# Tuning a minibinder against a DUF1640 protein

The target is a bacterial DUF1640 domain-containing protein.

Target sequence: MVMMKPSKNRPFMSNDSRIAVLETVIHQVNNSLLDIRQDIKQQSSKIDALEKKLDSKADNSTVEALSKKIDTKVDALDKKIDALEVKMDNRFDVFHKQAWSNFLWIMGMMVGLAGLIAHTQHWI

Starting binder: SDAEIKLLKTAIEMVEEFIEGLKDFISDSKEIVALREQAIEAAEGNEDLEDIVEELKSLVPGFEANAETRENMVANNEEVLADLQEALAAES

Modelled complex:
């Protein structure tokens, strides 16, 4: 999977180009988290089915103990992903608020500059 | 500008925390693969557990592929992190 990187070959640009790159990075992180969560859900479902089959057999305590360790590890991993999602959501909210404030200031300056250029070029 | 530096720092922290989470995922996934291999070895040869062995074998490649995918994500995100850190240095 190709992730978008900040472009090093862009012409010298305003802050708008850098903000767009940062938004792309954040969206890629969110998409990656969704992929990981689906992978964990699928694996957890398969382990639950396996444990039900193993419970009905109850023939080998070593296999039962290892299967329980696997289930415990997958449950712990699911909880770690939940905690990571909460952290990323909090970071995204902070970034989004910061980016909105910067975007509104940049848009206001660009509109003002365009108006000044139009006036000096006698477009009005 | 101060506003751009704040955005870069926030993005850097987000990517750093994500990379750390991915590395934990990879470590746990490899441990799960090892536990499944031990379970397959312990169950192999037992006729009552033959379907269990078959299902454990079908799951091992999935966990290995998931770990490899996340290793690729780590490499990609470390590249992004380096680019963000370079951009922050240029703004400072």
């Amino acid at each position: 999977m190709v992730m978008m990187k900040p472009s090093k070959n862009r012409p010298f640009m305003s802050n708008d180009s850098r903000i767009a790159v940062l938004e792309t990075v954040i969206h890629q992180v969110n998409n990656s988290l969704l992929d990981i969560r689906q992978d964990i859900k699928q694996q957890s479902s398969k382990i639950d089915a396996l444990e039900k089959k193993l419970d009905s057999k109850a023939d080998n305590s070593t296999v039962e103990a290892l299967s329980k360790k696997i289930d415990t590890k997958v449950d712990a991993l699911d909880k770690k992903i939940d905690a990571l999602e909460v952290k990323m959501d909090n970071r995204f909210d902070v970034f989004h608020k910061q980016a909105w404030s910067n975007f509104l200031w940049i848009m206001g300056m660009m509109v003002g500059l365009a108006g000044l250029i139009a006036h000096t070029q006698h477009w009005i | 500008s101060d506003a751009e530096i704040k955005l870069l720092k926030t993005a850097i922290e987000m990517v750093e925390e994500f990379i750390e989470g991915l590395k934990d995922f990879i470590s746990d996934s490899k441990e799960i693969v090892a536990l499944r291999e031990q379970a397959i070895e312990a169950a192999e040869g037992n006729e009552d557990l033959e379907d269990i062995v078959e299902e454990l074998k079908s799951l091992v490649p999935g966990f290995e592929a998931n770990a490899e995918t996340r290793e690729n994500m780590v490499a990609n995100n470390e590249e992004v992190l380096a680019d963000l850190q370079e951009a922050l240095a240029a703004e400072s």

All structures and binding outcomes here are computed predictions, with no experiments behind them.

## Round 1: S1M

Does S1M make the binder less sticky toward the target? No, it is predicted to be about equally sticky. Neither serine nor methionine makes lasting contact from the binder's N-terminal loop, so the starting sequence remains the working design.

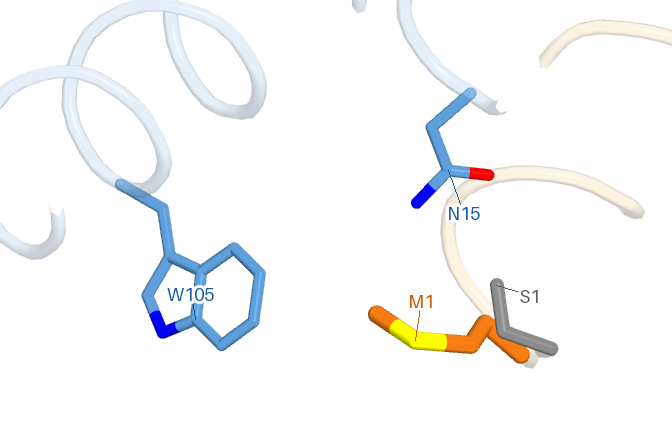
S1M with target Asn15 and Trp105, showing the old side chain in gray, the new in orange and target residues in blue. Each close-up shows one of several predicted models, with close polar atoms joined by dashes; the text goes by what most predictions agree on, which may be fewer bonds.

## Round 2: Q38V, L56T, M73H

What's the likely effect of Q38V, L56T and M73H? Likely a large loss in predicted binding. Originally, binder Gln38 on helix 1 meets target Leu66, while Leu56 and Met73 on helix 2 meet target Leu50 and Ser32. The variant cannot be placed reliably, leaving no contacts to explain the loss, and is dropped.

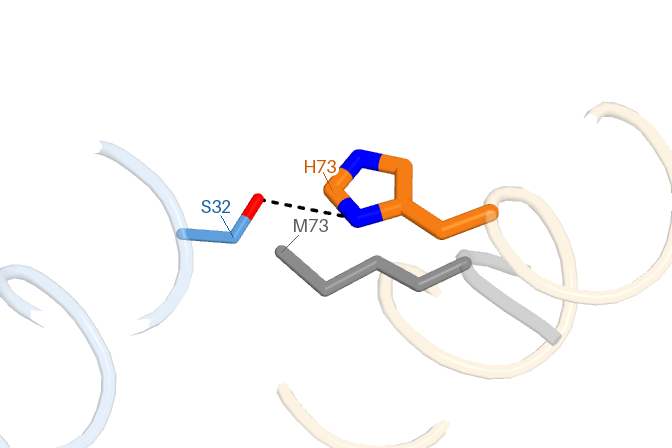
M73H with target Ser32.

## Round 3: N66P

Does N66P damage binding? It doesn't; predicted binding improves greatly. Asn66 on binder helix 2 rests against target Asp39, whereas proline has no persistent partner. The contacts don't explain the gain, though proline may usefully bend the helix. N66P joins the working design.

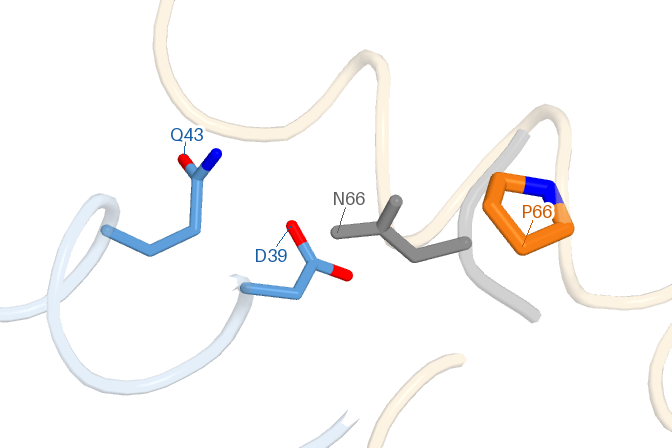
N66P with target Asp39 and Gln43.

## Round 4: F25V, A34E, R70K

Can I order F25V, A34E and R70K without worrying about binding? No, predicted binding drops sharply. Phe25 on binder helix 1 spans target Ile36, Ile40, Leu77 and Ile81; valine reaches only Leu77 and Ile81. Binder position 34 stays off the interface, and Lys70 adds a salt bridge to target Asp39. Lost hydrophobic coverage is a plausible cause, and none of the mutations is kept.

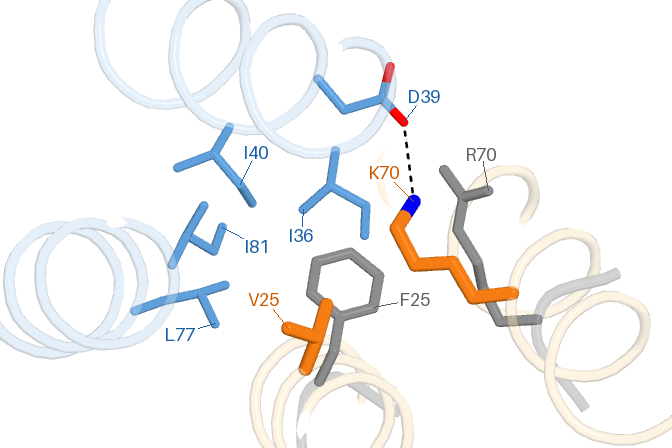
F25V and R70K with target Ile36, Asp39, Ile40, Leu77 and Ile81.

## Round 5: F25N

Is the F25N variant predicted to bind less well than the working design? Yes, weaker binding is predicted. Of the hydrophobic patch that phenylalanine covers, the small, polar asparagine retains only target Leu77. This suggests the ring's reach matters here, and binder Phe25 stays.

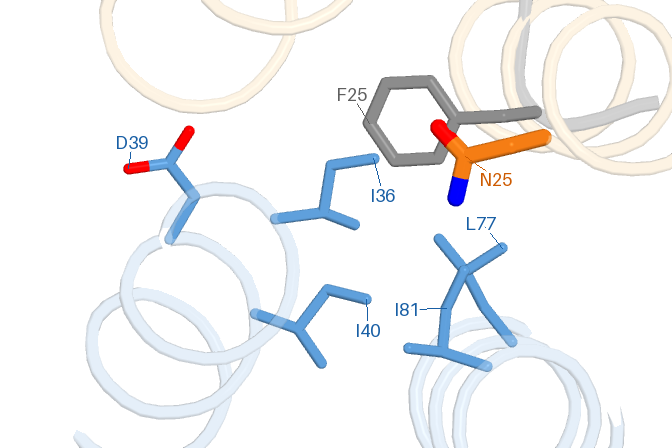
F25N with target Ile36, Ile40, Leu77 and Ile81.

## Round 6: E4D, F25A, D51E

With E4D, F25A and D51E, does the binder become less sticky? Yes, it is predicted to. Binder Ala25 only grazes target Leu77 and Ile81, and Asp4, early in helix 1, loses the salt bridge to target Arg18. Binder Glu51 preserves the bridge to target Lys57. Either loss could contribute, and the set is discarded.

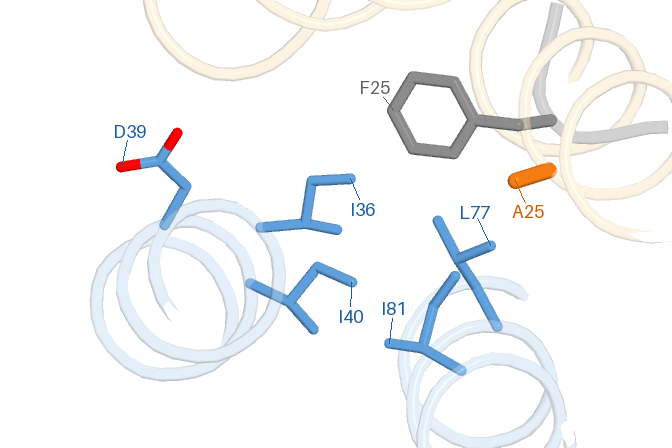
F25A with target Ile36, Ile40, Leu77 and Ile81.

## Round 7: G62Q, V80I, A87E

What should we expect from G62Q, V80I and A87E, all on helix 2? A large predicted loss in binding. Binder Gly62 skims target Gln43, while glutamine hydrogen-bonds to it and to target Lys46. Binder Ile80 still meets target Val25, and Glu87 brushes target Arg18. These contacts don't explain the drop, and the working design stands.

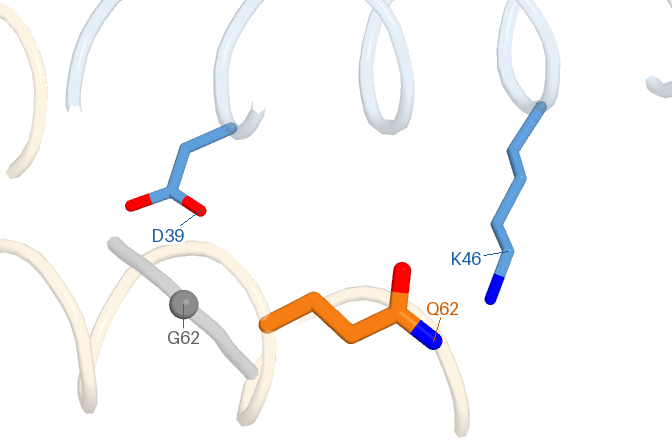
G62Q with target Asp39 and Lys46.

## Round 8: Q38E

Does Q38E harm binding? It does; modelled binding suffers badly. Glutamate still lies against target Leu66, but binder Leu35 and Leu49 lose their packing with target Lys73 and Lys57. A charge beside a hydrophobic side chain may be costly, and the binder keeps Gln38.

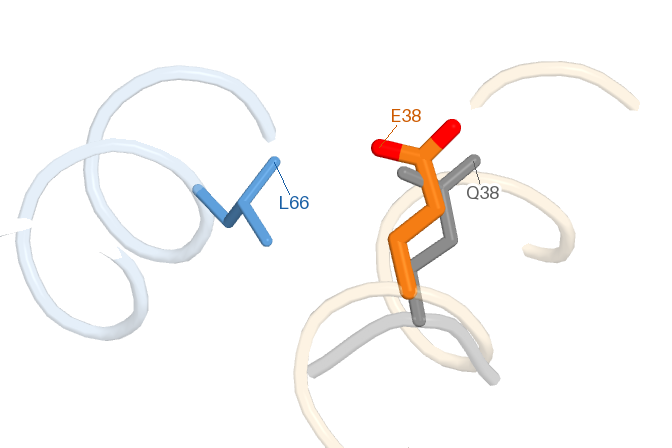
Q38E with target Leu66.

## Round 9: A39E, F63N, E79D

Is it safe to order A39E, F63N and E79D? No, binding is expected to drop. Binder Ala39 touches target Leu66; glutamate also reaches target Val63 and Ser67, bringing charge to a largely hydrophobic spot. On binder helix 2, Asn63 loosens phenylalanine's contact with target Gln43, and position 79 stays unengaged. Charge or lost packing may be responsible, and nothing carries forward.

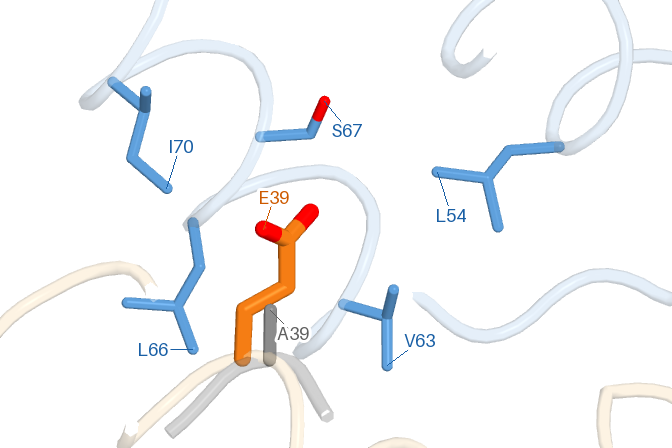
A39E with target Val63, Leu66 and Ser67.

## Round 10: E4D, R70L, N76D

Is weaker binding expected from E4D, R70L and N76D? Yes, weaker binding is predicted. Binder position 4 trades its salt bridge with target Arg18 for a hydrogen bond to target Asn15. On binder helix 2, Leu70 meets target Ile36 more lightly than arginine, and previously idle position 76 pairs with target Lys5. That new bridge apparently cannot compensate, and the set is dropped.

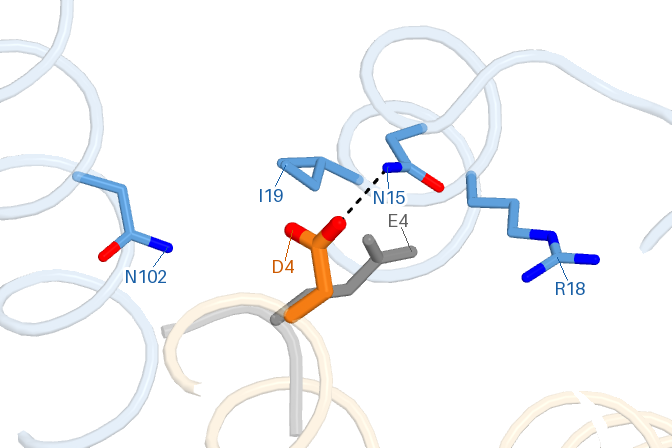
E4D with target Asn15 and Arg18.

## Round 11: E13Y

Is the binder less sticky with E13Y? No, it is about equally sticky in the prediction. On helix 1, tyrosine keeps glutamate's packing against target Arg91 but gives up the salt bridge, which therefore seems dispensable. The working design retains Glu13.

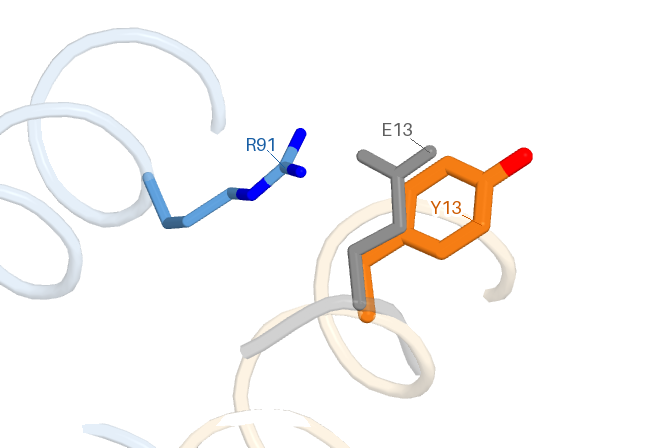
E13Y with target Arg91.

## Round 12: D28E, I52T, E86A

What's the likely effect of D28E, I52T and E86A? A steep loss in predicted binding. Ile52, early in binder helix 2, covers target Leu50, Lys53 and Leu54; the smaller, polar threonine holds only Leu54. Binder Glu28 adds a salt bridge to target Lys73, and position 86 remains out of contact. Reduced packing is a reasonable suspect, and all three are left behind.

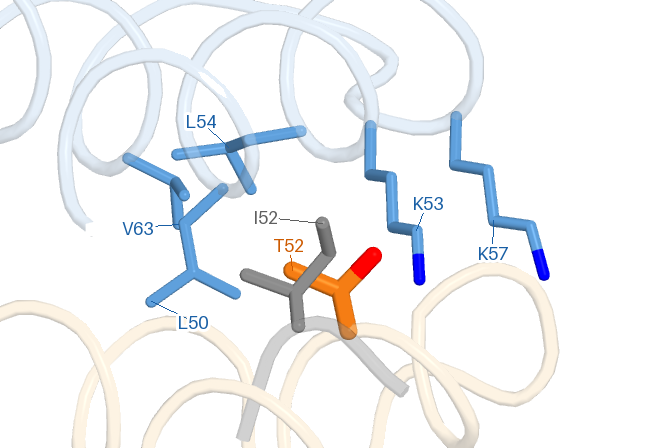
I52T with target Leu50, Lys53 and Leu54.

## Round 13: F25N, R36L, A87E

Do F25N, R36L and A87E damage binding? They don't; predicted binding improves. Binder Asn25 again holds only target Leu77. However, Leu36 on helix 1 settles against target Ile70, which arginine hardly reached, and binder Glu87 forms a salt bridge with target Arg18 where alanine had no partner. Since F25N alone was unfavorable, one or both companions probably outweigh it. All three enter the working design.

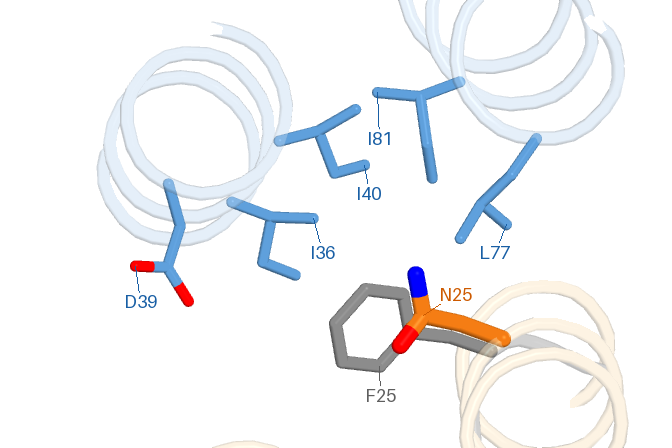
F25N with target Ile36, Ile40, Leu77 and Ile81.

## Round 14: F18L, L49F, R70L

Can I order F18L, L49F and R70L without fear of losing binding? Yes, binding is expected to improve. On binder helix 1, Leu18 keeps target Val29 and exchanges target Ser32 and Leu33 for Leu84 and Met88. In the binder's connecting loop, Phe49 extends beyond target Lys57 to Leu54, Asn60 and Val63. Binder Leu70 keeps target Ile36 but loses a salt bridge to Asp39. Better hydrophobic fit may explain the joint gain, and all three carry forward.

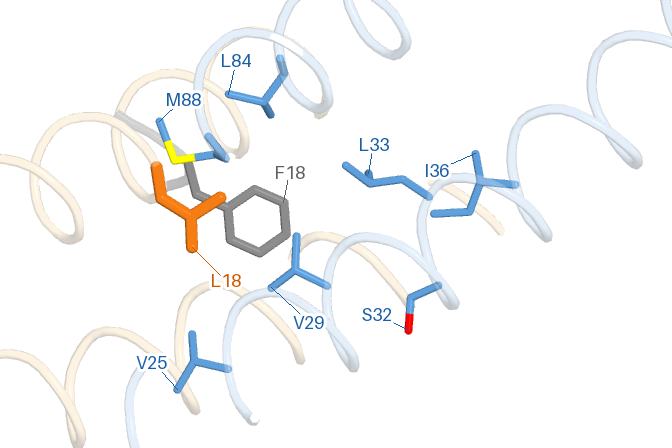
F18L with target Val29, Ser32, Leu33, Leu84 and Met88.

## Round 15: A3V, D24L, I32E

Is poorer binding expected with A3V, D24L and I32E on helix 1? Yes, much weaker binding is predicted. Binder Val3 replaces a backbone hydrogen bond to target Asn102 with packing, and Leu24 forfeits the salt bridge to target Lys80. Binder Glu32 keeps isoleucine's partners, target Lys73, Val74 and Leu77, but puts charge against hydrocarbon. Each could contribute, and none is adopted.

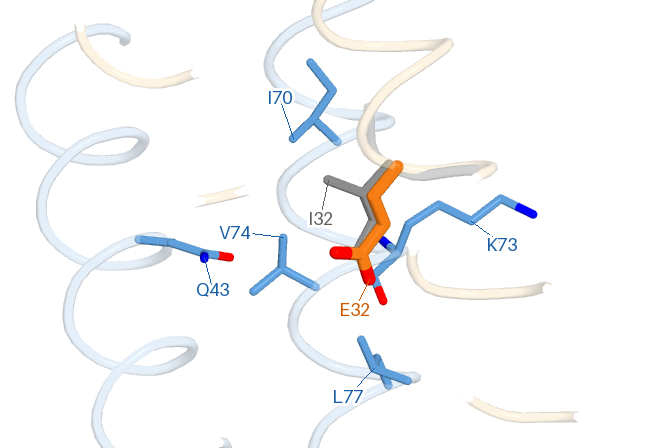
I32E with target Lys73, Val74 and Leu77.

## Round 16: E17K, L18R, I52M

Do E17K, L18R and I52M leave the binder less sticky? Yes, far less, according to the prediction. Reversing binder Glu17's charge removes its salt bridge to target Arg91. Binder Arg18 loses target Leu84 and places charge beside target Val29 and Met88, while binder Met52 keeps isoleucine's partners. The positive charges on helix 1 seem the likelier causes, and the working design is unchanged.

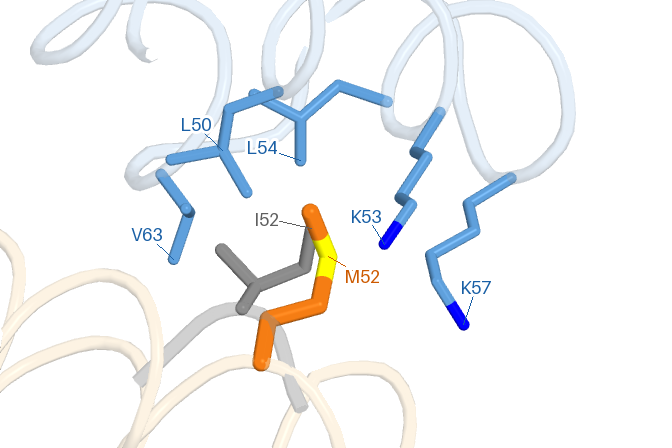
I52M with target Leu50, Lys53, Leu54 and Lys57.

## What this target wants

The best design carries F18L, F25N, R36L, L49F, N66P, R70L and A87E. It has a confidently modelled interface and is predicted to bind far better than the start.

Final binder: SDAEIKLLKTAIEMVEELIEGLKDNISDSKEIVALLEQAIEAAEGNEDFEDIVEELKSLVPGFEAPAETLENMVANNEEVLADLQEELAAES

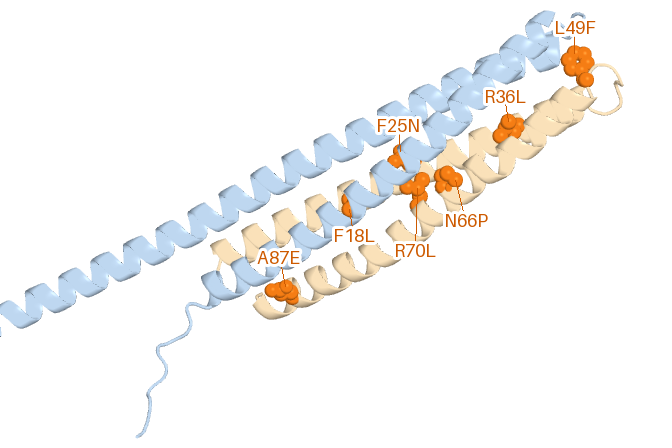
The final complex, with the target pale blue, the binder pale orange and side chains that differ from the start as orange spheres.

The predictions favor a long hydrophobic stripe laid along the target's helices. Binder Leu7 and Met14 meet target Phe95 and Ile26, Leu18 meets target Val29 and Leu84, and Ile32 and Leu36 meet target Val74 and Ile70. Binder Phe49 and Ile52 cover the area around target Leu54. Much of this evidence comes from grouped mutations, so individual credit is uncertain.

Single mutations favor proline at binder position 66, neutral glutamine over glutamate at 38, and phenylalanine over asparagine at 25, even though the best design carries Asn25.

Beside the stripe, the predictions favor acidic residues facing positive charges: binder Glu4 and Glu87 at target Arg18, Glu17 at target Arg91, Asp24 and Asp28 at target Lys80, and Asp51 at target Lys57. They disfavor combinations that break those pairs, shrink binder Ile52, or put charge at binder positions 18, 32 or 39, where the target offers mostly hydrophobic surface.